An arginine midway along a target helix was the most distinctive residue of this site, a largely helical surface where basic side chains lay among nonpolar ones. The target was a glutamyl-tRNA amidotransferase from Actinomycetota, possibly a single domain, and the binder was a 92-residue minibinder.

Target sequence: MGLLEQIRADLTAAMRSKDKLVISTLRSVVAAVQEAEVAGASATTLDDEQVEKVIAAQAKRRVEAAEAFDQGGRTEKAADERAELKILESYLPEQLDPDALTEIIERILTEGGFATMADMGQAMKAINAEVAGKAEGRLIAELVKSRLS

Starting binder: MSSEEKFRKLLRKFREKIKELKNEELREAMLDALDKKGEEVLAQHESLSLEEMIELVFESLHYIHARLAPDDEDGKKFLDDFIDIMFEIMDQ

This is the structural model for those sequences.
């Protein structure tokens, strides 16, 4: 079953259970997918990877909105955005666990000969090429820094 | 009440709600989409559940909002209000 099919099934279930938060969140995803399908020179059907990218973009918007609402003192709105974010994240790939991430970082540092903080930029570029989207950039930077310092 | 009757009632309530929108371009586009998609869905209603019929209309209205007024808080509020209307109709 495709990712969009799963989302549509979950949306229908949320309508029956009256889950307003899930309905609001998932219909935004469906609308964004629909817009993406007609944005090019010809209509196209998005595959699961493309749908996943749409979901990730929707999630990023919730992070940014929540931060903006917090900065503006609108904590209830920020909480609403973060609740939607959790729903969107449930459709995205699981993050690398810390042991798997550490193993990848250590391998790349060794293979590239990245040994000191002077190598930090090149090390980060190489590591992000392999793990982008599966680990938070701040965590990656912290782990790399600890091994190069 | 039948799924067709509930859906027709929903279309009437959505239309009245859309007329309250202050953004003229969004309002006109949503009214046009509601009328066209509503007729299309009604023509197929025997093969669709009430939830499916409602979702197809939601998709069209949400799509119009995303294209014409993605940052318009008035339009976003009205899209959320449609969920409340849907709950009212489904309980009948």
């Amino acid at each position: 079953m495709g990712l969009l099919e799963q989302i549509r099934a979950d949306l229908t279930a949320a309508m029956r259970s009256k889950d307003k938060l899930v309905i609001s969140t998932l219909r935004s995803v469906v609308a964004a997918v629909q817009e993406a399908e007609v944005a090019g020179a010809s209509a196209t059907t998005l595959d699961d990877e493309q749908v996943e990218k749409v979901i990730a973009a929707q999630a990023k918007r919730r992070v940014e909105a929540a931060e903006a609402f917090d900065q503006g003192g609108r904590t209830e709105k920020a909480a609403d955005e973060r609740a939607e974010l959790k729903i969107l994240e449930s459709y995205l790939p699981e993050q690398l666990d810390p042991d798997a991430l550490t193993e990848i970082i250590e391998r790349i540092l060794t293979e590239g000969g990245f040994a000191t903080m002077a190598d930090m930029g090149q090390a980060m570029k190489a590591i992000n090429a392999e793990v982008a989207g599966k680990a938070e950039g701040r965590l990656i930077a912290e782990l790399v820094k600890s091994r190069l310092s | 009440m039948s799924s067709e009757e509930k859906f027709r009632k929903l279309l009437r309530k959505f239309r009245e709600k859309i007329k309250e929108l202050k953004n003229e371009e969004l309002r006109e586009a949503m009214l046009d989409a509601l009328d066209k998609k509503g007729e299309e869905v009604l023509a197929q209603h025997e093969s669709l559940s009430l939830e499916e019929m409602i979702e197809l209309v939601f998709e069209s209205l949400h799509y119009i909002h995303a294209r014409l007024a993605p940052d318009d808080e008035d339009g976003k509020k009205f899209l959320d209000d449609f969920i409340d209307i849907m709950f009212e109709i489904m309980d009948q």

That arginine, target Arg27, faced binder helices 3 and 4. All structures and binding effects here were computational judgments from a structure prediction model, not measurements. Each mutant was built on the working design, the best binder up to that point.

## Ile54Trp/Asp80Trp

Due to Ile54Trp/Asp80Trp, the predicted interaction was severely undermined. Binder Ile54 had rested against target Met15, and Asp80 had formed a salt bridge with target Arg27. The mutant could not be placed reliably. Added bulk or the lost charge may have been responsible, but neither change was tested alone.

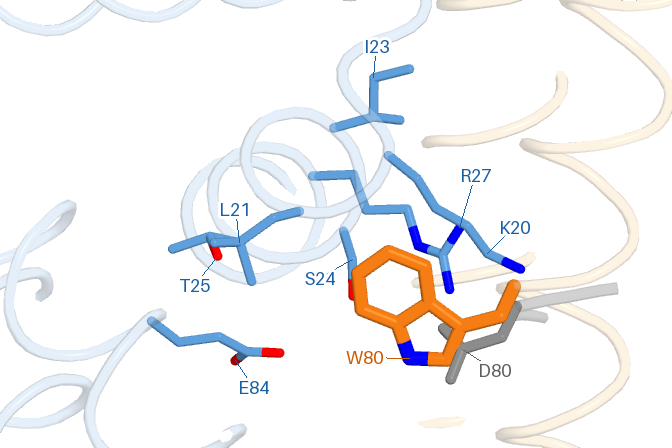
Asp80Trp overlaid on the earlier pose near target Lys20, Ser24 and Arg27, with the old side chain gray, the new one orange and target residues blue. Here and below, any dashes link polar atoms that lie close in one sampled model; the discussion ignores those that don't recur across predictions.

## His62Arg

The thing to know about His62Arg was that it greatly weakened the modelled interaction. Binder His62 had touched target Arg27, Ser28 and Ala31, and no dependable binding arrangement remained. A long, positive side chain beside target Arg27 was plausibly repelled.

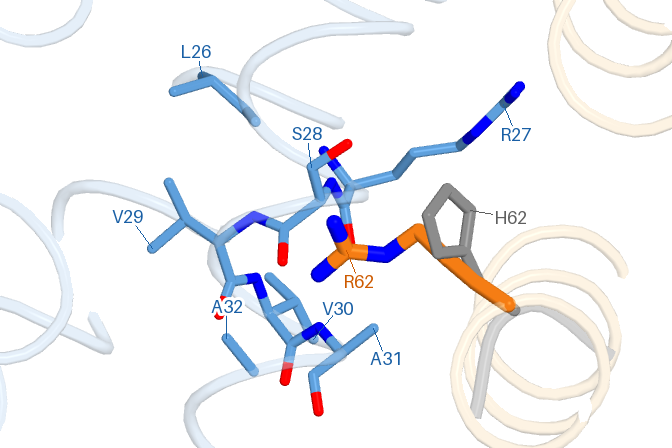
His62Arg overlaid on the earlier pose near target Arg27, Ser28 and Ala31.

## Phe82Ser

In comparison to the working design, the binder carrying Phe82Ser showed a predicted gain in affinity, and the change was kept. Neither side chain at this helix 4 position touched the target consistently. Elsewhere, binder Phe58 met target Arg27 and binder Asp80 paired with target Lys20, while binder His62 left target Ser28. Removing the ring may have let its neighbours settle differently.

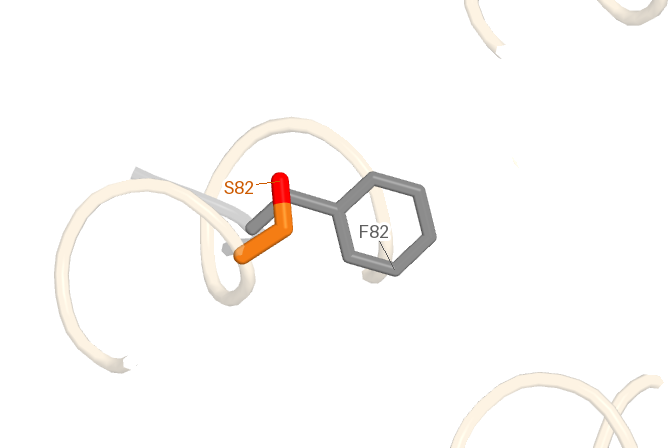
Phe82Ser, with no target residue near enough to draw.

## Met90Arg

Due to Met90Arg, the computed interaction was badly undermined. Binder Met90 had lain against target Met15. The arginine hydrogen-bonded to that residue's backbone but brought its charge close to target Lys18, and salt bridges to target Arg16 and Lys20 were lost elsewhere. Repulsion and lost nonpolar contact probably outweighed the new bond.

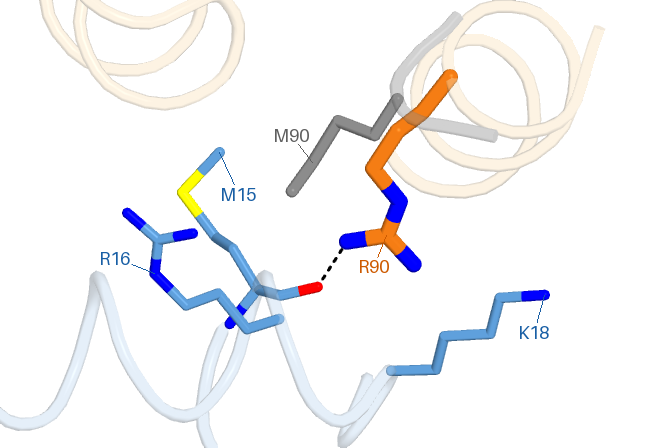
Met90Arg with target Met15, Arg16 and Lys18.

## Glu55Lys/Phe58Tyr

The main point about Glu55Lys/Phe58Tyr was that it sharply weakened predicted binding. Binder Glu55 had touched target Leu11 and paired with target Arg27, which binder Phe58 also contacted. The mutant had no trustworthy placement. Charge reversal near an arginine was a plausible cause, though the added hydroxyl could not be excluded.

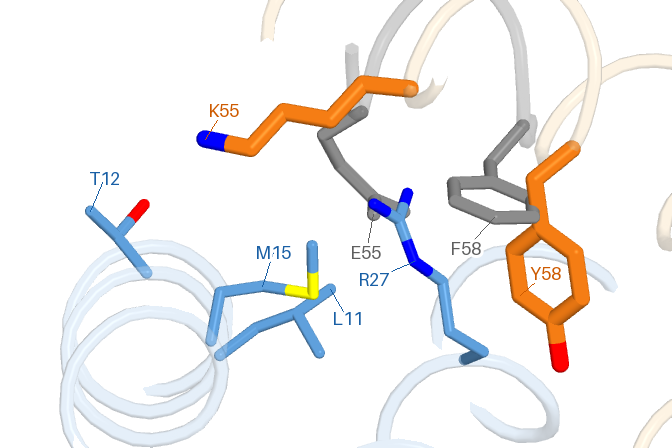
Glu55Lys/Phe58Tyr with target Leu11, Thr12, Met15 and Arg27.

## Phe58Met/His62Asp

Compared with the working design, the Phe58Met/His62Asp mutant gained predicted affinity, and both changes were carried forward. Methionine preserved the contact with target Arg27. Where binder His62 had touched target Ala31, aspartate now formed a salt bridge with that arginine. Binder Glu55 and Leu79 also gained hydrogen bonds to target Thr12 and Arg27, respectively. Charge complementarity would fit both this result and His62Arg, although the aspartate was not tested alone.

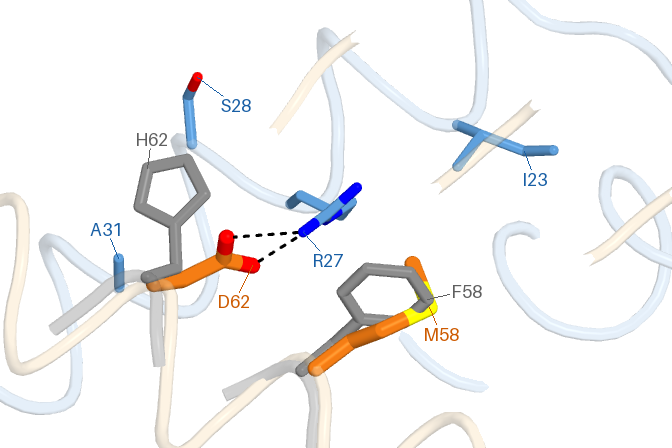
Phe58Met/His62Asp with target Ile23, Arg27, Ser28 and Ala31.

## Glu55Ile/Asp91Ser

With Glu55Ile/Asp91Ser, the modelled interaction was essentially undisturbed, and the pair was not kept. Binder position 55 traded a salt bridge to target Arg8 and a hydrogen bond to Thr12 for packing against target Leu11, Thr12 and Met15. Binder Ser91 only grazed target Lys18, the aspartate's former partner. Either those polar links mattered little or the new packing compensated.

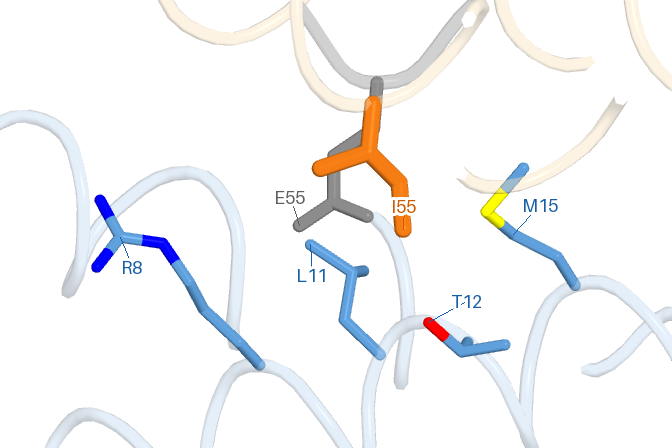
Glu55Ile with target Arg8, Leu11, Thr12 and Met15.

## Tyr63Met

The thing to know about Tyr63Met was that it left predicted binding about the same, so tyrosine stayed. The ring had spanned target Gln34, Glu35 and Val38, whereas methionine reached only Gln34. The wider coverage apparently added little.

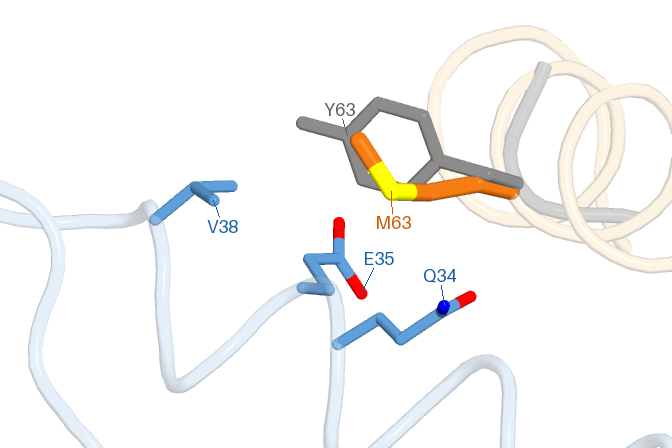
Tyr63Met with target Gln34, Glu35 and Val38.

## Glu55Ala/Met58Val

Relative to the working design, the binder carrying Glu55Ala/Met58Val showed higher computed affinity and replaced it. Alanine gave up the polar links to target Arg8 and Thr12 and merely brushed the surface, while valine still met target Arg27. Binder Glu51 gained contact with target Thr12, and binder Met86 with target Ile23. Smaller side chains may have let the helices seat better, but neither change could be credited separately.

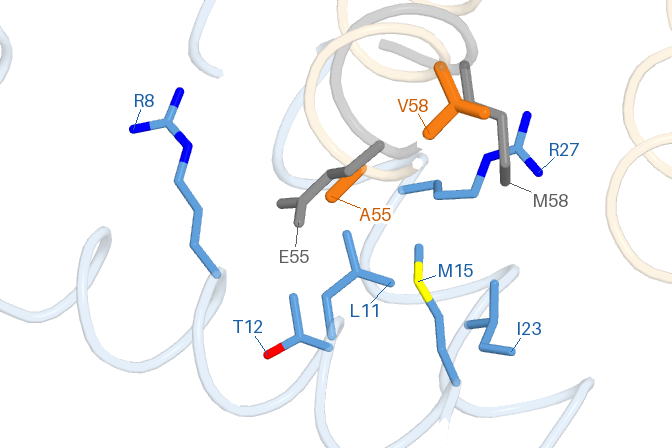
Glu55Ala/Met58Val with target Arg8, Leu11, Thr12, Met15, Ile23 and Arg27.

## Val58Phe

After Val58Phe, the predicted interaction was largely undisturbed, and valine was retained. The ring kept the contact with target Arg27 and added Met15, but binder Ile54 and Met86 lost touch with target Met15 and Ile23, respectively. These gains and losses may have cancelled.

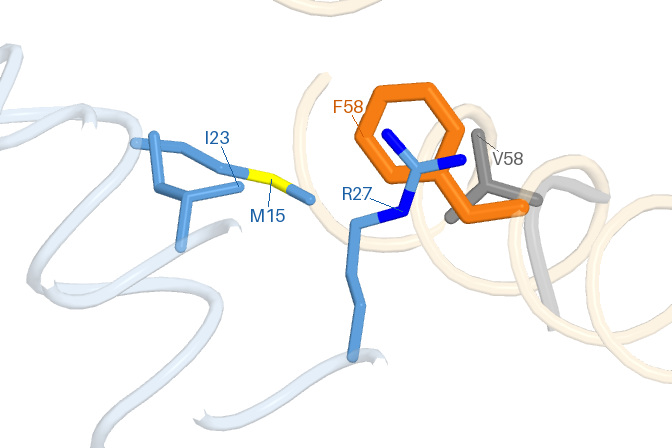
Val58Phe with target Met15, Ile23 and Arg27.

## Glu51Asp/Glu59Arg

The upshot of Glu51Asp/Glu59Arg was a weaker modelled interaction. Binder position 51 exchanged packing against target Thr12, Met15 and Arg16 for a salt bridge to Arg16. Binder Arg59 still touched target Val30 and Gln34, but lost the hydrogen bond to Gln34 and put a positive charge beside target Arg8, the glutamate's former partner. Reduced packing and repulsion could both have contributed.

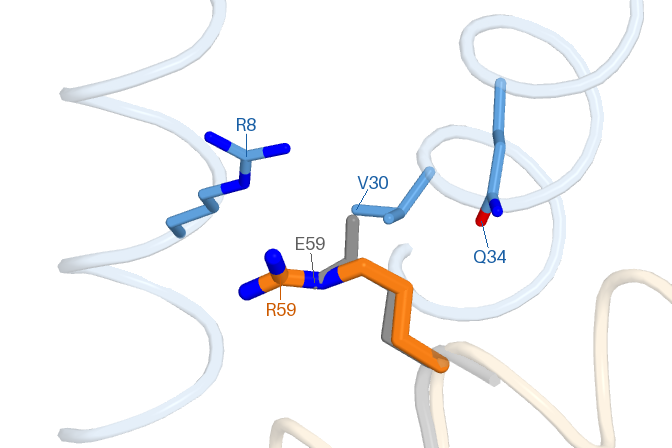
Glu59Arg with target Arg8, Val30 and Gln34.

## Glu52Ser

In comparison to the working design, the Glu52Ser mutant showed a large loss of predicted affinity. Binder Glu52 had only skimmed target Thr12, and serine made no lasting contact. The binder shifted, its Glu51 leaving target Thr12, Met15 and Arg16 while its Leu61 and Leu79 met target Arg27. The contacts of position 52 did not explain that movement.

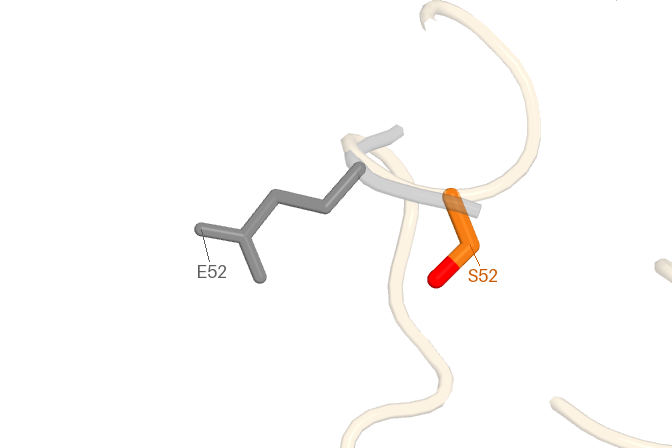
Glu52Ser, with the earlier binder overlaid on the mutant's pose and no target residue near enough to draw.

## Ala66His/Phe87Gln

Due to Ala66His/Phe87Gln, the computed interaction was heavily undermined. Binder Ala66 had lightly touched target Ala31 and Glu35, and histidine found no stable partner. Binder Phe87 had covered target Lys18, Lys20 and Ile23, while glutamine reached only Lys18. Lost nonpolar packing seemed the likelier cause, though the changes were not separated.

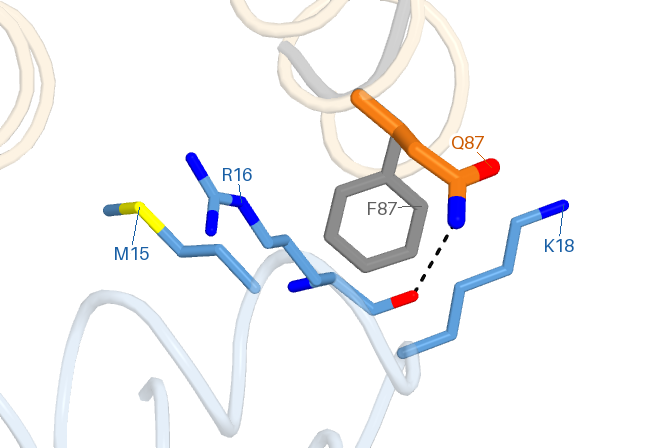
Phe87Gln near target Met15, Arg16 and Lys18, with the earlier binder overlaid on the mutant's pose.

## Leu79Ala

The point to note about Leu79Ala was that it left the predicted interaction much as it was, and it was not adopted. Leucine had only grazed target Arg27, and alanine made a backbone hydrogen bond to it, something that needs no large side chain.

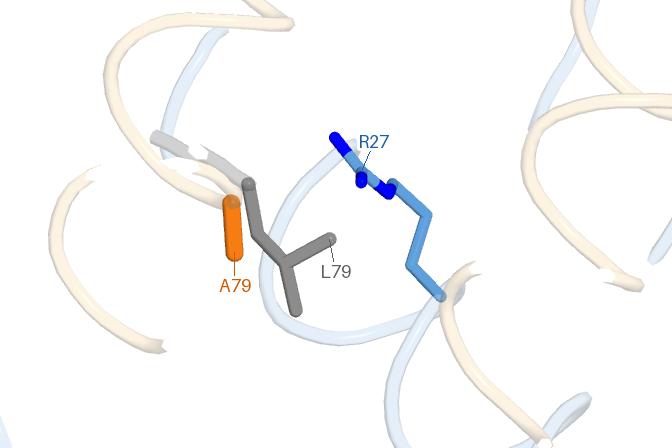
Leu79Ala with target Arg27.

## Met86Arg

Against the working design, the binder carrying Met86Arg showed a steep loss of expected affinity. Methionine had nestled against target Met15 and Ile23, whereas arginine held no consistent contact. The binder moved, and its Glu51 lost target Thr12, Met15 and Arg16. This nonpolar patch probably could not accommodate a charge.

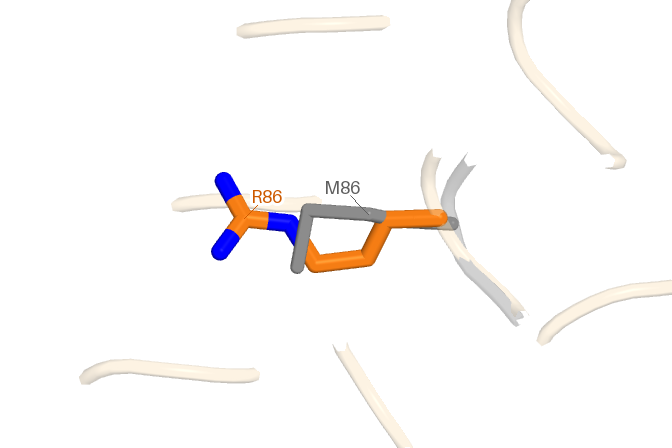
Met86Arg, with the earlier binder overlaid on the mutant's pose and no target residue within drawing range.

## Tyr63Phe

With Tyr63Phe, the modelled interaction was effectively undisturbed, and tyrosine again stayed. Both rings covered target Gln34, Glu35 and Val38, and binder Ala66 gained contact with target Glu35. The hydroxyl appeared dispensable.

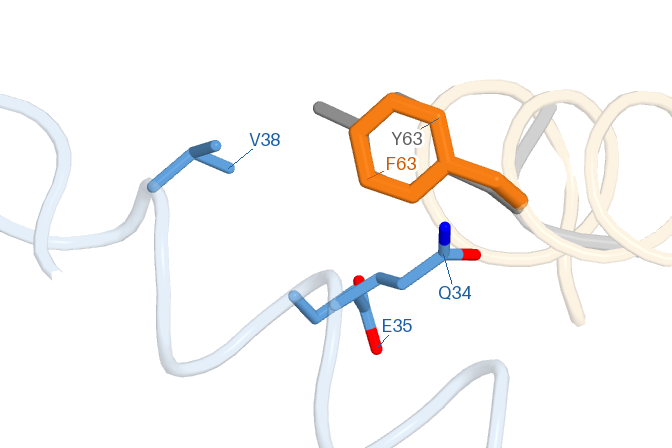
Tyr63Phe with target Gln34, Glu35 and Val38.

## Glu59Tyr/Phe87Tyr

The thing to know about Glu59Tyr/Phe87Tyr was that it greatly weakened predicted binding. Binder Tyr59 lay against target Arg8, Leu11 and Val30, without the glutamate's salt bridge to Arg8 or hydrogen bond to Gln34. Binder Tyr87 hydrogen-bonded to the backbone of target Lys18 and Lys20 but stopped packing against Lys20. The new bonds apparently did not repay these losses, and either change could have been responsible.

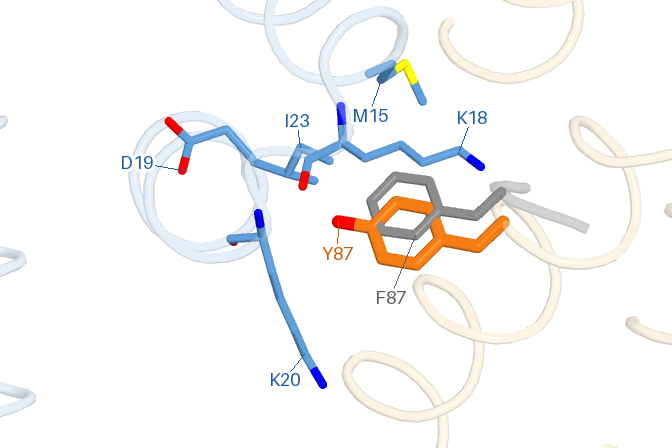
Phe87Tyr with target Met15, Lys18, Asp19, Lys20 and Ile23.

## What the predictions favored

The best design overall carried Glu55Ala/Phe58Val/His62Asp/Phe82Ser and was predicted to bind far better than the start, with a confidently modelled interface.

Final binder: MSSEEKFRKLLRKFREKIKELKNEELREAMLDALDKKGEEVLAQHESLSLEEMIALVVESLDYIHARLAPDDEDGKKFLDDSIDIMFEIMDQ

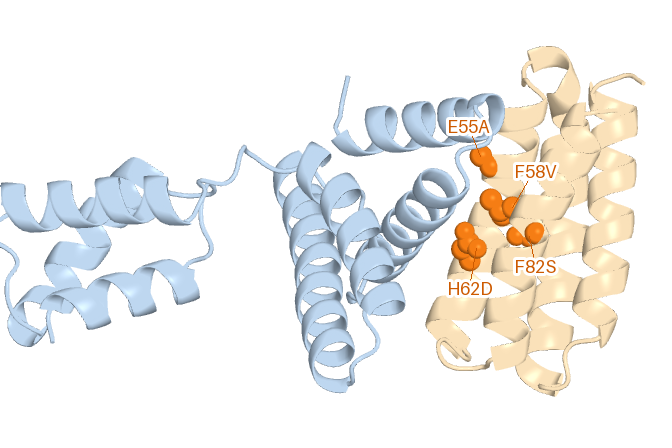
The final complex, with the target pale blue, the binder pale orange and side chains that differ from the start as orange spheres.

The predictions favored acidic binder residues facing the target's basic ones: Asp62 at target Arg27, Glu59 at target Arg8, and Asp80 and Asp84 at target Lys20. In the final model, binder Val58 also leaned on target Arg27, and binder Ser82 hydrogen-bonded to it.

They also favored nonpolar cover over target Met15 and Ile23, supplied by binder Ile54, Ile83, Met86, Phe87 and Met90. Small residues suited binder positions 55 and 82, positions 58, 63 and 79 tolerated some nonpolar alternatives, and Glu52 was worth keeping despite its slight contact. Arginine at binder positions 62, 86 or 90 was strongly disfavored. Paired changes also cautioned, less conclusively, against replacing binder Glu59 or Phe87, against lysine at 55, and against tryptophan at 54 and 80.